The starting design was a helical minibinder of 71 residues, modelled against dihydroneopterin aldolase from Alphaproteobacteria. Every structure and binding effect described here was predicted by computation, and none was measured.

Target sequence: MTVTVTRHFHLEGLECACRIGAYDHERLGPQRVIIDAEIRLSGETEPQRDTLEATLNYDMIRSSILQIATSRHFDLQETLAREIFDSLAGLAGVTGVRVRTAKPEAYEDCRQIAYELSSLS

Starting design: GRRELRRLLRELEEVLADLDPNPSDYLKIIIAGVAEALELAKGGSERALIYARRELKSIRKVMAEYRRRNQ

Predicted structure:
């Protein structure tokens, strides 16, 4: 019996000050956005030695997200998520990406409104 | 209006007084944004007042969550 093994990094609950939204009051300044990311890695890039040079530098996951999320105003969560997704998908050894953005303060009567873009399944 | 503006200015002062000595970078940025919006609201900007109200509520929620986790 064979076991299929997959390799993933998860970044969970990254809180960003993001300029986002199409409403007039949202254009005045940043709001809290929560971003999650999941990166699937190629089996071929699995470290053969216990060294930092053998692995994807996962600091790049966080830094790529922050650079994009704080770079400019986004009208839509979809656009923000797409730019993050494309940046993460371009990292060496990445074979799949999931990005989730959430606006936890958008509505009084629900916990959050979130968008997810994913090549994982 | 003017009464809400005064209330929100007091709320900002309370947030600053209760703030952890080393707050996260994102929280510092949002607090600065609220301060700027309240200055605009002094000139009558309703959209700036709405922004400040919503973000102060968010800040207070985050700070309350932090307190609970550190009890």

The binder met the target with its second and third helices. From helix 2, Y26, I29 and I30 lay over the target's strands, around E15 to A17 and Q31 to R32. From helix 3, R47, A48, I50 and Y51 faced the target helix bearing D24, H25 and L28. Farther along, R54, K57, S58 and K61 reached the acidic target loop containing E105 and E108, while E55 and V62 rested against target Q31 and R32, respectively. Each candidate was made from the best design at that point, called the parent.

## Candidate 1: E55N

Checked in silico, E55N looked like a wash. The shorter, neutral asparagine touched target Q31, as the glutamate had. Elsewhere, binder Y26 lost its hydrogen bond to target E15, and target R32 traded its contact with binder I30 for one with binder S58. These small rearrangements may have cancelled out, and the starting design remained the parent.

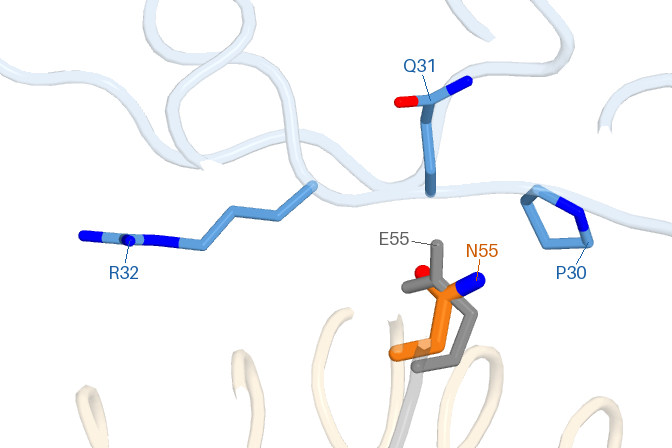
Binder swap E55N, with the old side chain in gray, the new one in orange and target P30, Q31 and R32 in blue. Here and below, any dashes link polar atoms that lie close in one sampled model; the discussion ignores those that don't recur across predictions.

## Candidate 2: I29V/R54I

The interface after I29V/R54I was predicted to be far less stable, and the binder could not be placed reliably. In the parent, I29 touched target A17, while R54 lay against target H25 and hydrogen-bonded to the backbone of target E105 and A106. Valine has less reach, and an isoleucine side chain cannot donate hydrogen bonds, so either swap could have contributed.

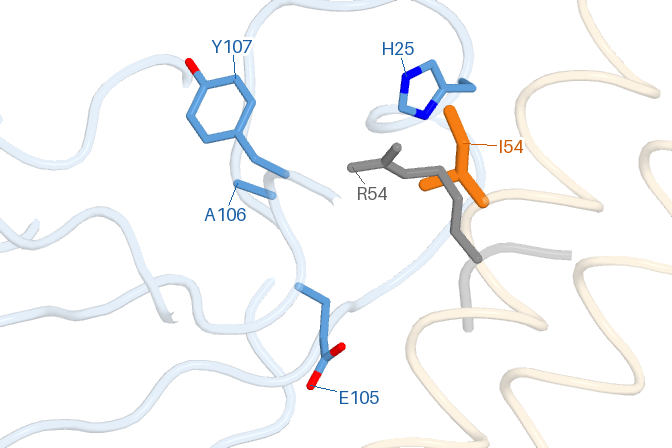
R54I laid onto the parent's pose, near target H25, E105, A106 and Y107.

## Candidate 3: R54F

R54F appeared detrimental to predicted binding. No dependable bound structure emerged, so the explanation rested on the parent. A rigid phenyl ring could not have reproduced the arginine's hydrogen bonds to the target loop, and it may also have fitted poorly beside target H25.

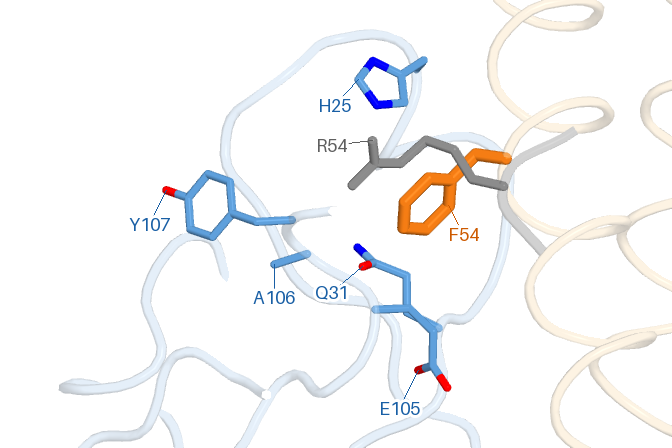
R54F among target H25, Q31, E105, A106 and Y107.

## Candidate 4: Y26F/I30K

In silico, Y26F/I30K looked like a large downgrade and left the binding mode uncertain. Binder Y26 had covered target E15, C16, A17 and R32, with a hydrogen bond to E15. Binder I30 had nestled among target A17, P30, Q31 and R32. The pair removed a hydroxyl and put a charge where a hydrophobic side chain had been, and the two costs could not be separated.

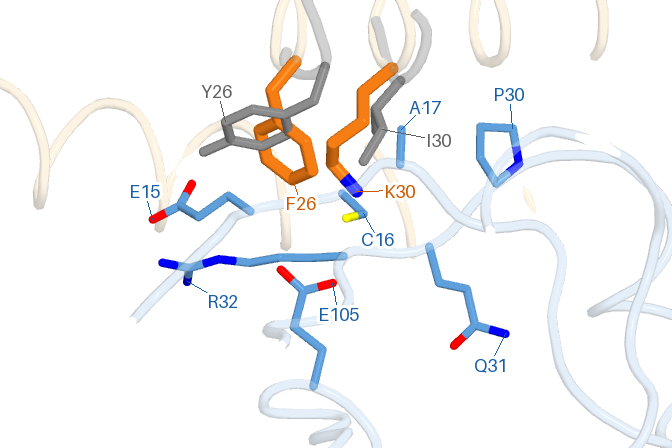
Y26F/I30K with target E15 to A17 and P30 to R32.

## Candidate 5: Y51S/E55N

With Y51S/E55N, the modelled interface was far less stable and had no trustworthy arrangement. Binder Y51 had spanned target H25, L28, G29 and P30 and hydrogen-bonded to the P30 backbone. Serine also has a hydroxyl, but lacks the ring's reach and surface. Since E55N alone had changed little, losing the tyrosine was the likely cause.

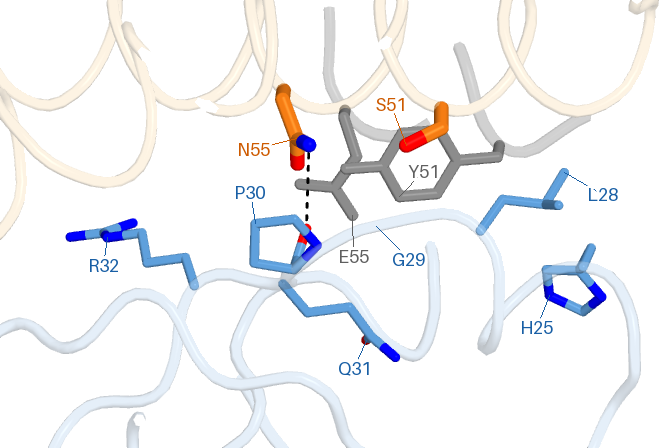
Y51S/E55N beside target H25 and the stretch from L28 to R32.

## Candidate 6: Y26K/Y51Q

Y26K/Y51Q appeared severely detrimental to computed binding, with no convincing placement on the target. Both tyrosines, one over the target strands and one along target L28 to P30, became flexible polar residues. Lysine and glutamine can form hydrogen bonds, but neither offers a broad, flat face, which plausibly mattered at one or both sites.

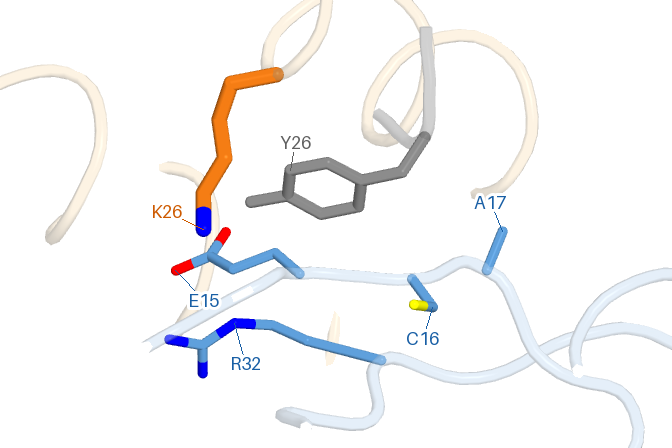
Y26K superimposed on the parent's pose, with target E15, C16, A17 and R32.

## Candidate 7: Y26E/I50S

A computational check of Y26E/I50S suggested a large downgrade, and the complex was poorly defined. In the parent's geometry, the new glutamate would have brought a negative charge near target E15, while serine would have given up much of binder I50's contact with target H25. Both swaps removed nonpolar surface, so neither could be singled out.

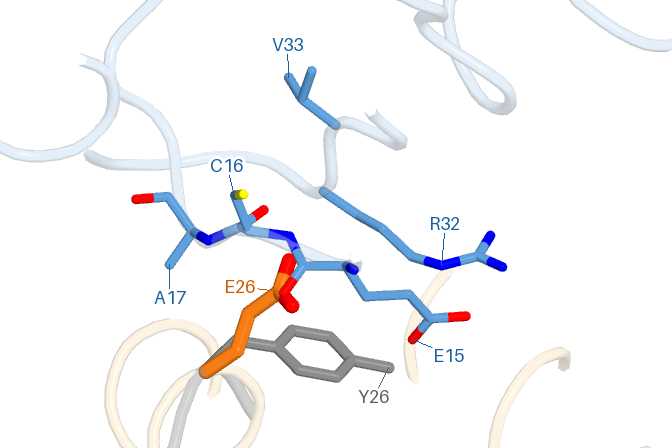
Y26E laid onto the parent's pose, near target E15, C16, A17, R32 and V33.

## Candidate 8: Y26R

The interface after Y26R was expected to be much less stable, and no reliable pose was found. Arginine might have paired with target E15, but it would also have approached the positive target R32. This swap isolated binder position 26 and suggested that a charge was a poor substitute for the tyrosine lying across the strands.

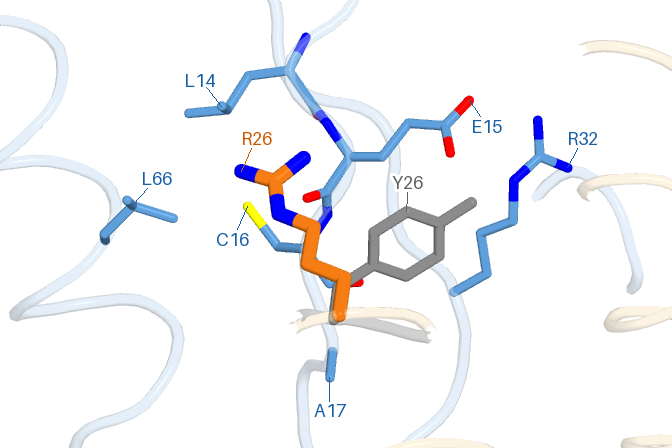
Y26R overlaid on the parent's pose, with target L14 to A17, R32 and L66.

## Candidate 9: L40V/R47F

L40V/R47F appeared highly detrimental to predicted binding, leaving the binder's position unresolved. Binder L40 had only grazed target L28, whereas binder R47 had leaned on target D24, H25 and L28. Phenylalanine may have suited that partly polar patch badly, or the beta-branched valine may have unsettled helix 2.

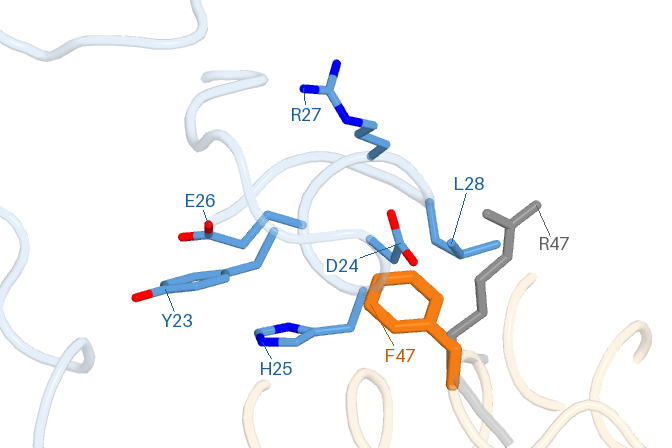
R47F placed on the parent's pose, alongside target Y23 to L28.

## Candidate 10: V62E

Checked in silico, V62E looked like a major downgrade, without a credible bound structure. Binder V62 had rested against target R32, so a salt bridge might have seemed within reach. An arginine also has a nonpolar stem, however, and the valine may have supplied close packing that a charged, water-seeking side chain could not. The starting design was still the parent.

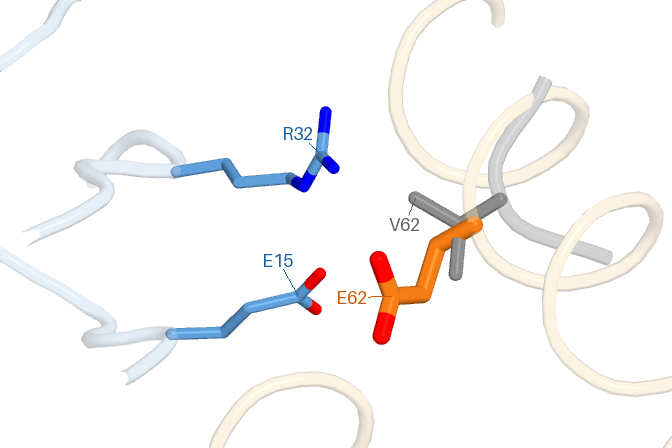
V62E laid onto the parent's pose, near target E15 and R32.

## Candidate 11: I30M/R47D

The interface after I30M/R47D was predicted to be far more stable, and this candidate became the parent. Binder M30 kept the contacts with target A17, P30 and Q31 but not R32. Binder D47 stayed against target D24 and H25 and let go of L28.

Binder S58 gained a hydrogen bond to target E105, while binder Y26 lost its bond to target E15. Binder R54 exchanged packing against target H25 for a hydrogen bond, settled against target E105 and lost its bond to the target A106 backbone. These contacts did not readily explain so large a gain, especially as D47 sat near the like charge of target D24.

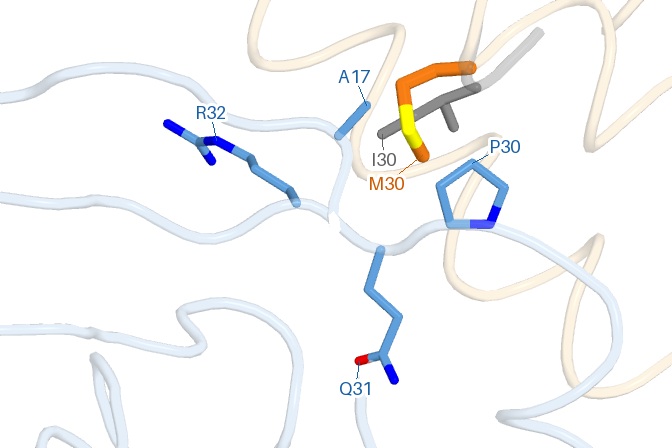
I30M with target A17, P30, Q31 and R32.

## Candidate 12: E55N

On the new parent, E55N appeared beneficial to predicted binding and was carried forward. Asparagine again preserved the contact with target Q31, while binder R54 lost its hydrogen bond to target H25 and its close contact with target E105. No new contact accounted for the gain. Shedding a negative charge may have mattered more once D47 had made the binder more acidic, which would explain why the same swap had been neutral earlier.

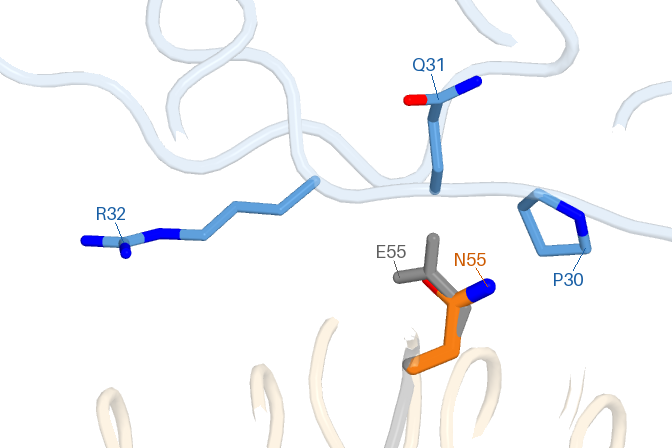
E55N beside target P30, Q31 and R32.

## Candidate 13: Y51V/R54L

By computation, Y51V/R54L looked like a steep downgrade, with no well-defined complex. Binder R54 only skimmed the target in this parent, but binder Y51 still lay along target L28, G29 and P30 and bonded to the P30 backbone. Valine could match neither that reach nor that bond, making it the stronger suspect, although the pair alone could not settle the matter.

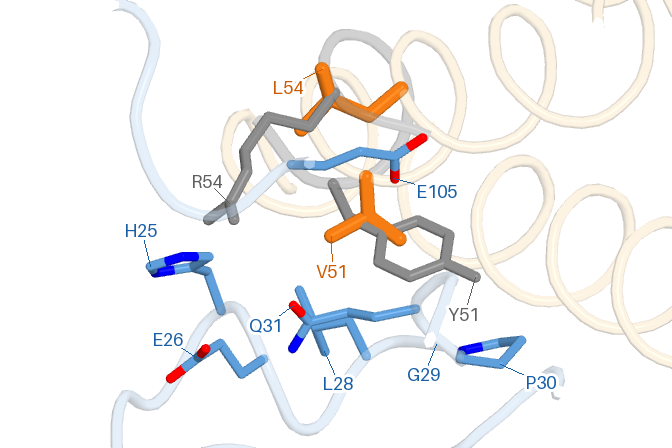
Y51V/R54L with target H25, E26, L28 to Q31 and E105.

## Candidate 14: M30I

After M30I, the modelled interface was about as stable as before, and the parent kept its methionine. Isoleucine touched target A17 and Q31 and reached R32 in place of P30. Hydrogen bonds returned from binder Y26 to target E15 and from binder R54 to the target A106 backbone, while that from binder S58 to target E105 disappeared.

Undoing one half of a pair helps to assign credit. This design differed from candidate 1 only by R47D, so the aspartate was probably the main source of the gain in candidate 11.

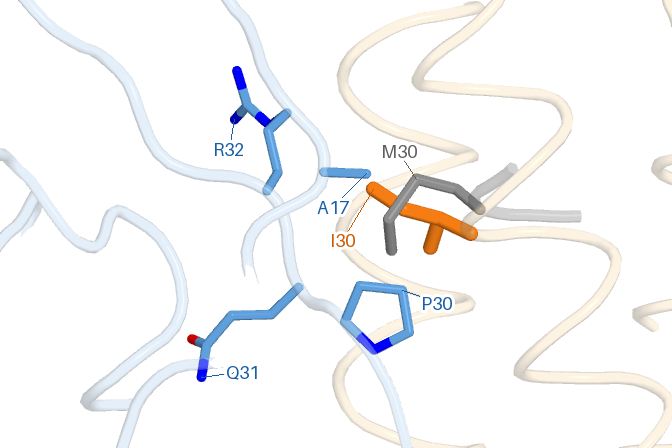
M30I among target A17, P30, Q31 and R32.

## Candidate 15: R54L

R54L appeared inconsequential for predicted binding and was not kept. The arginine had made only glancing contacts with target H25, E26, Q31, E105 and A106, and leucine merely brushed H25. This pointed to Y51V as the trouble in candidate 13. The contrast with R54F may have reflected side-chain shape, or the fact that the arginine had then still held hydrogen bonds to the target loop.

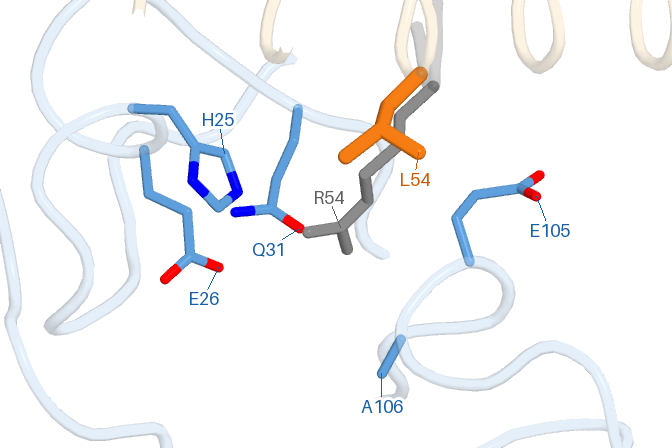
R54L near target H25, E26, Q31, E105 and A106.

## Candidate 16: Y51L

Checked in silico, Y51L looked like a large downgrade. Leucine still touched target L28 and G29 but lost both the packing and the backbone hydrogen bond at target P30. Binder D47 also lost contact with target D24, as did binder I50 with target H25. Binder N55 took over a bond to the P30 backbone without rescuing the design, suggesting that the tyrosine's shape mattered along with its hydroxyl.

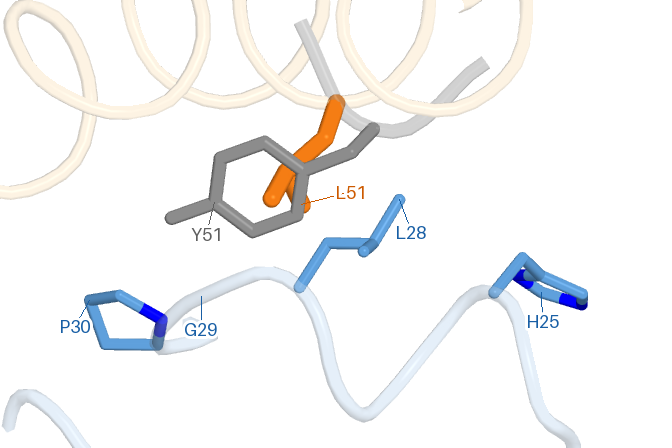
Y51L with target H25, L28, G29 and P30.

## Candidate 17: S58K

The interface after S58K was computed to be less stable. Lysine replaced the serine's hydrogen bond to target E105 with a salt bridge, but the binder shifted. Binder I29 picked up target P30 and T70, and binder E36 paired with target R19, while binder D47 came away from target D24 and H25. The longer side chain may have forced a less favorable seating, which the new salt bridges did not repay.

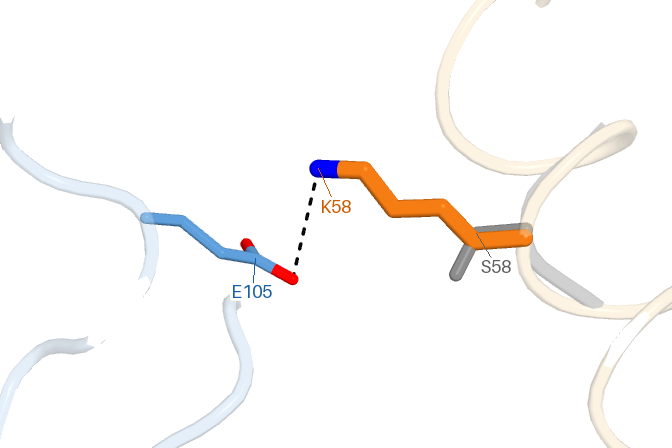
S58K and target E105, with the parent laid onto the new pose.

## Candidate 18: N55V

N55V appeared strongly detrimental to modelled binding. Valine lost the contact with target Q31 and only grazed target P30, although binder S58 gained a contact with target R32. Glutamate and asparagine had both reached Q31, so this site seemed to prefer a polar side chain to a short, branched, nonpolar one. The contacts only partly explained the size of the drop.

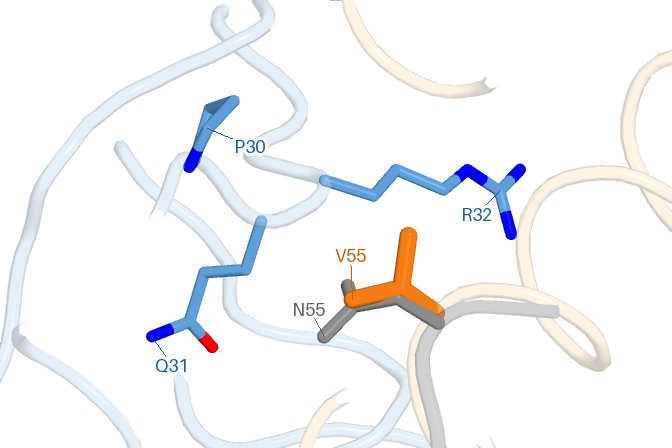
N55V beside target P30, Q31 and R32.

## Candidate 19: I29A/R54K

In silico, I29A/R54K looked like an upgrade, and both swaps were kept. Alanine reduced binder position 29 from firm contact with target A17 to a light touch on A17 and P30. Lysine settled against target E105, which the arginine had only skimmed. A positive residue plausibly suited that acidic loop, but K54 formed no salt bridge, and neither swap was tested alone.

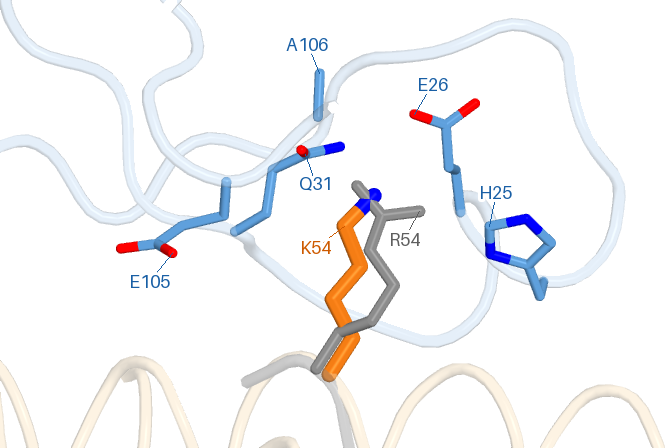
R54K with target H25, E26, Q31, E105 and A106.

## The resulting design

The best design overall was candidate 19. It carried I29A/I30M/R47D/R54K/E55N relative to the start and was predicted to bind far better, with a confidently modelled interface.

Final design: GRRELRRLLRELEEVLADLDPNPSDYLKAMIAGVAEALELAKGGSEDALIYARKNLKSIRKVMAEYRRRNQ

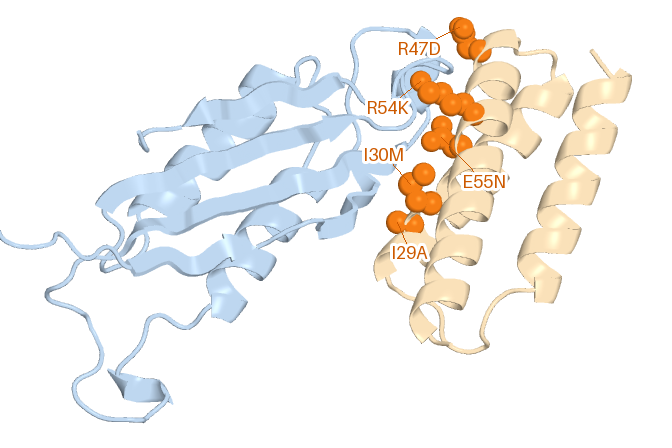
The whole final complex, with the target in pale blue, the binder in pale orange and side chains that differ from the start as orange spheres.

## What the predictions favored

The predictions favored a binder anchored by two tyrosines: Y26 across target E15, C16, A17 and R32, and Y51 along target L28 to P30, hydrogen-bonded to the P30 backbone. Binder position 30 accepted either methionine or isoleucine as a hydrophobic partner for target A17. Binder I50 stayed against target H25, though it was never varied alone, and binder V62 against target R32.

Around these anchors, the models preferred compact polar residues on the binder: aspartate at 47 despite nearby target D24, asparagine at 55 against target Q31, and serine at 58 bonded to target E105. Binder K57 and K61 formed salt bridges with target E108 and E105, and binder E65 with target R32, although none was varied and the latter two also lay near like charges. Binder position 54 became fairly tolerant, and lysine there was favored together with alanine at 29.

The changes to avoid, by these predictions, were replacing either tyrosine with a nonaromatic residue and placing phenylalanine at 54, valine at 55, lysine at 58 or glutamate at 62. On this surface, side-chain fit seemed a better guide than simply pairing opposite charges.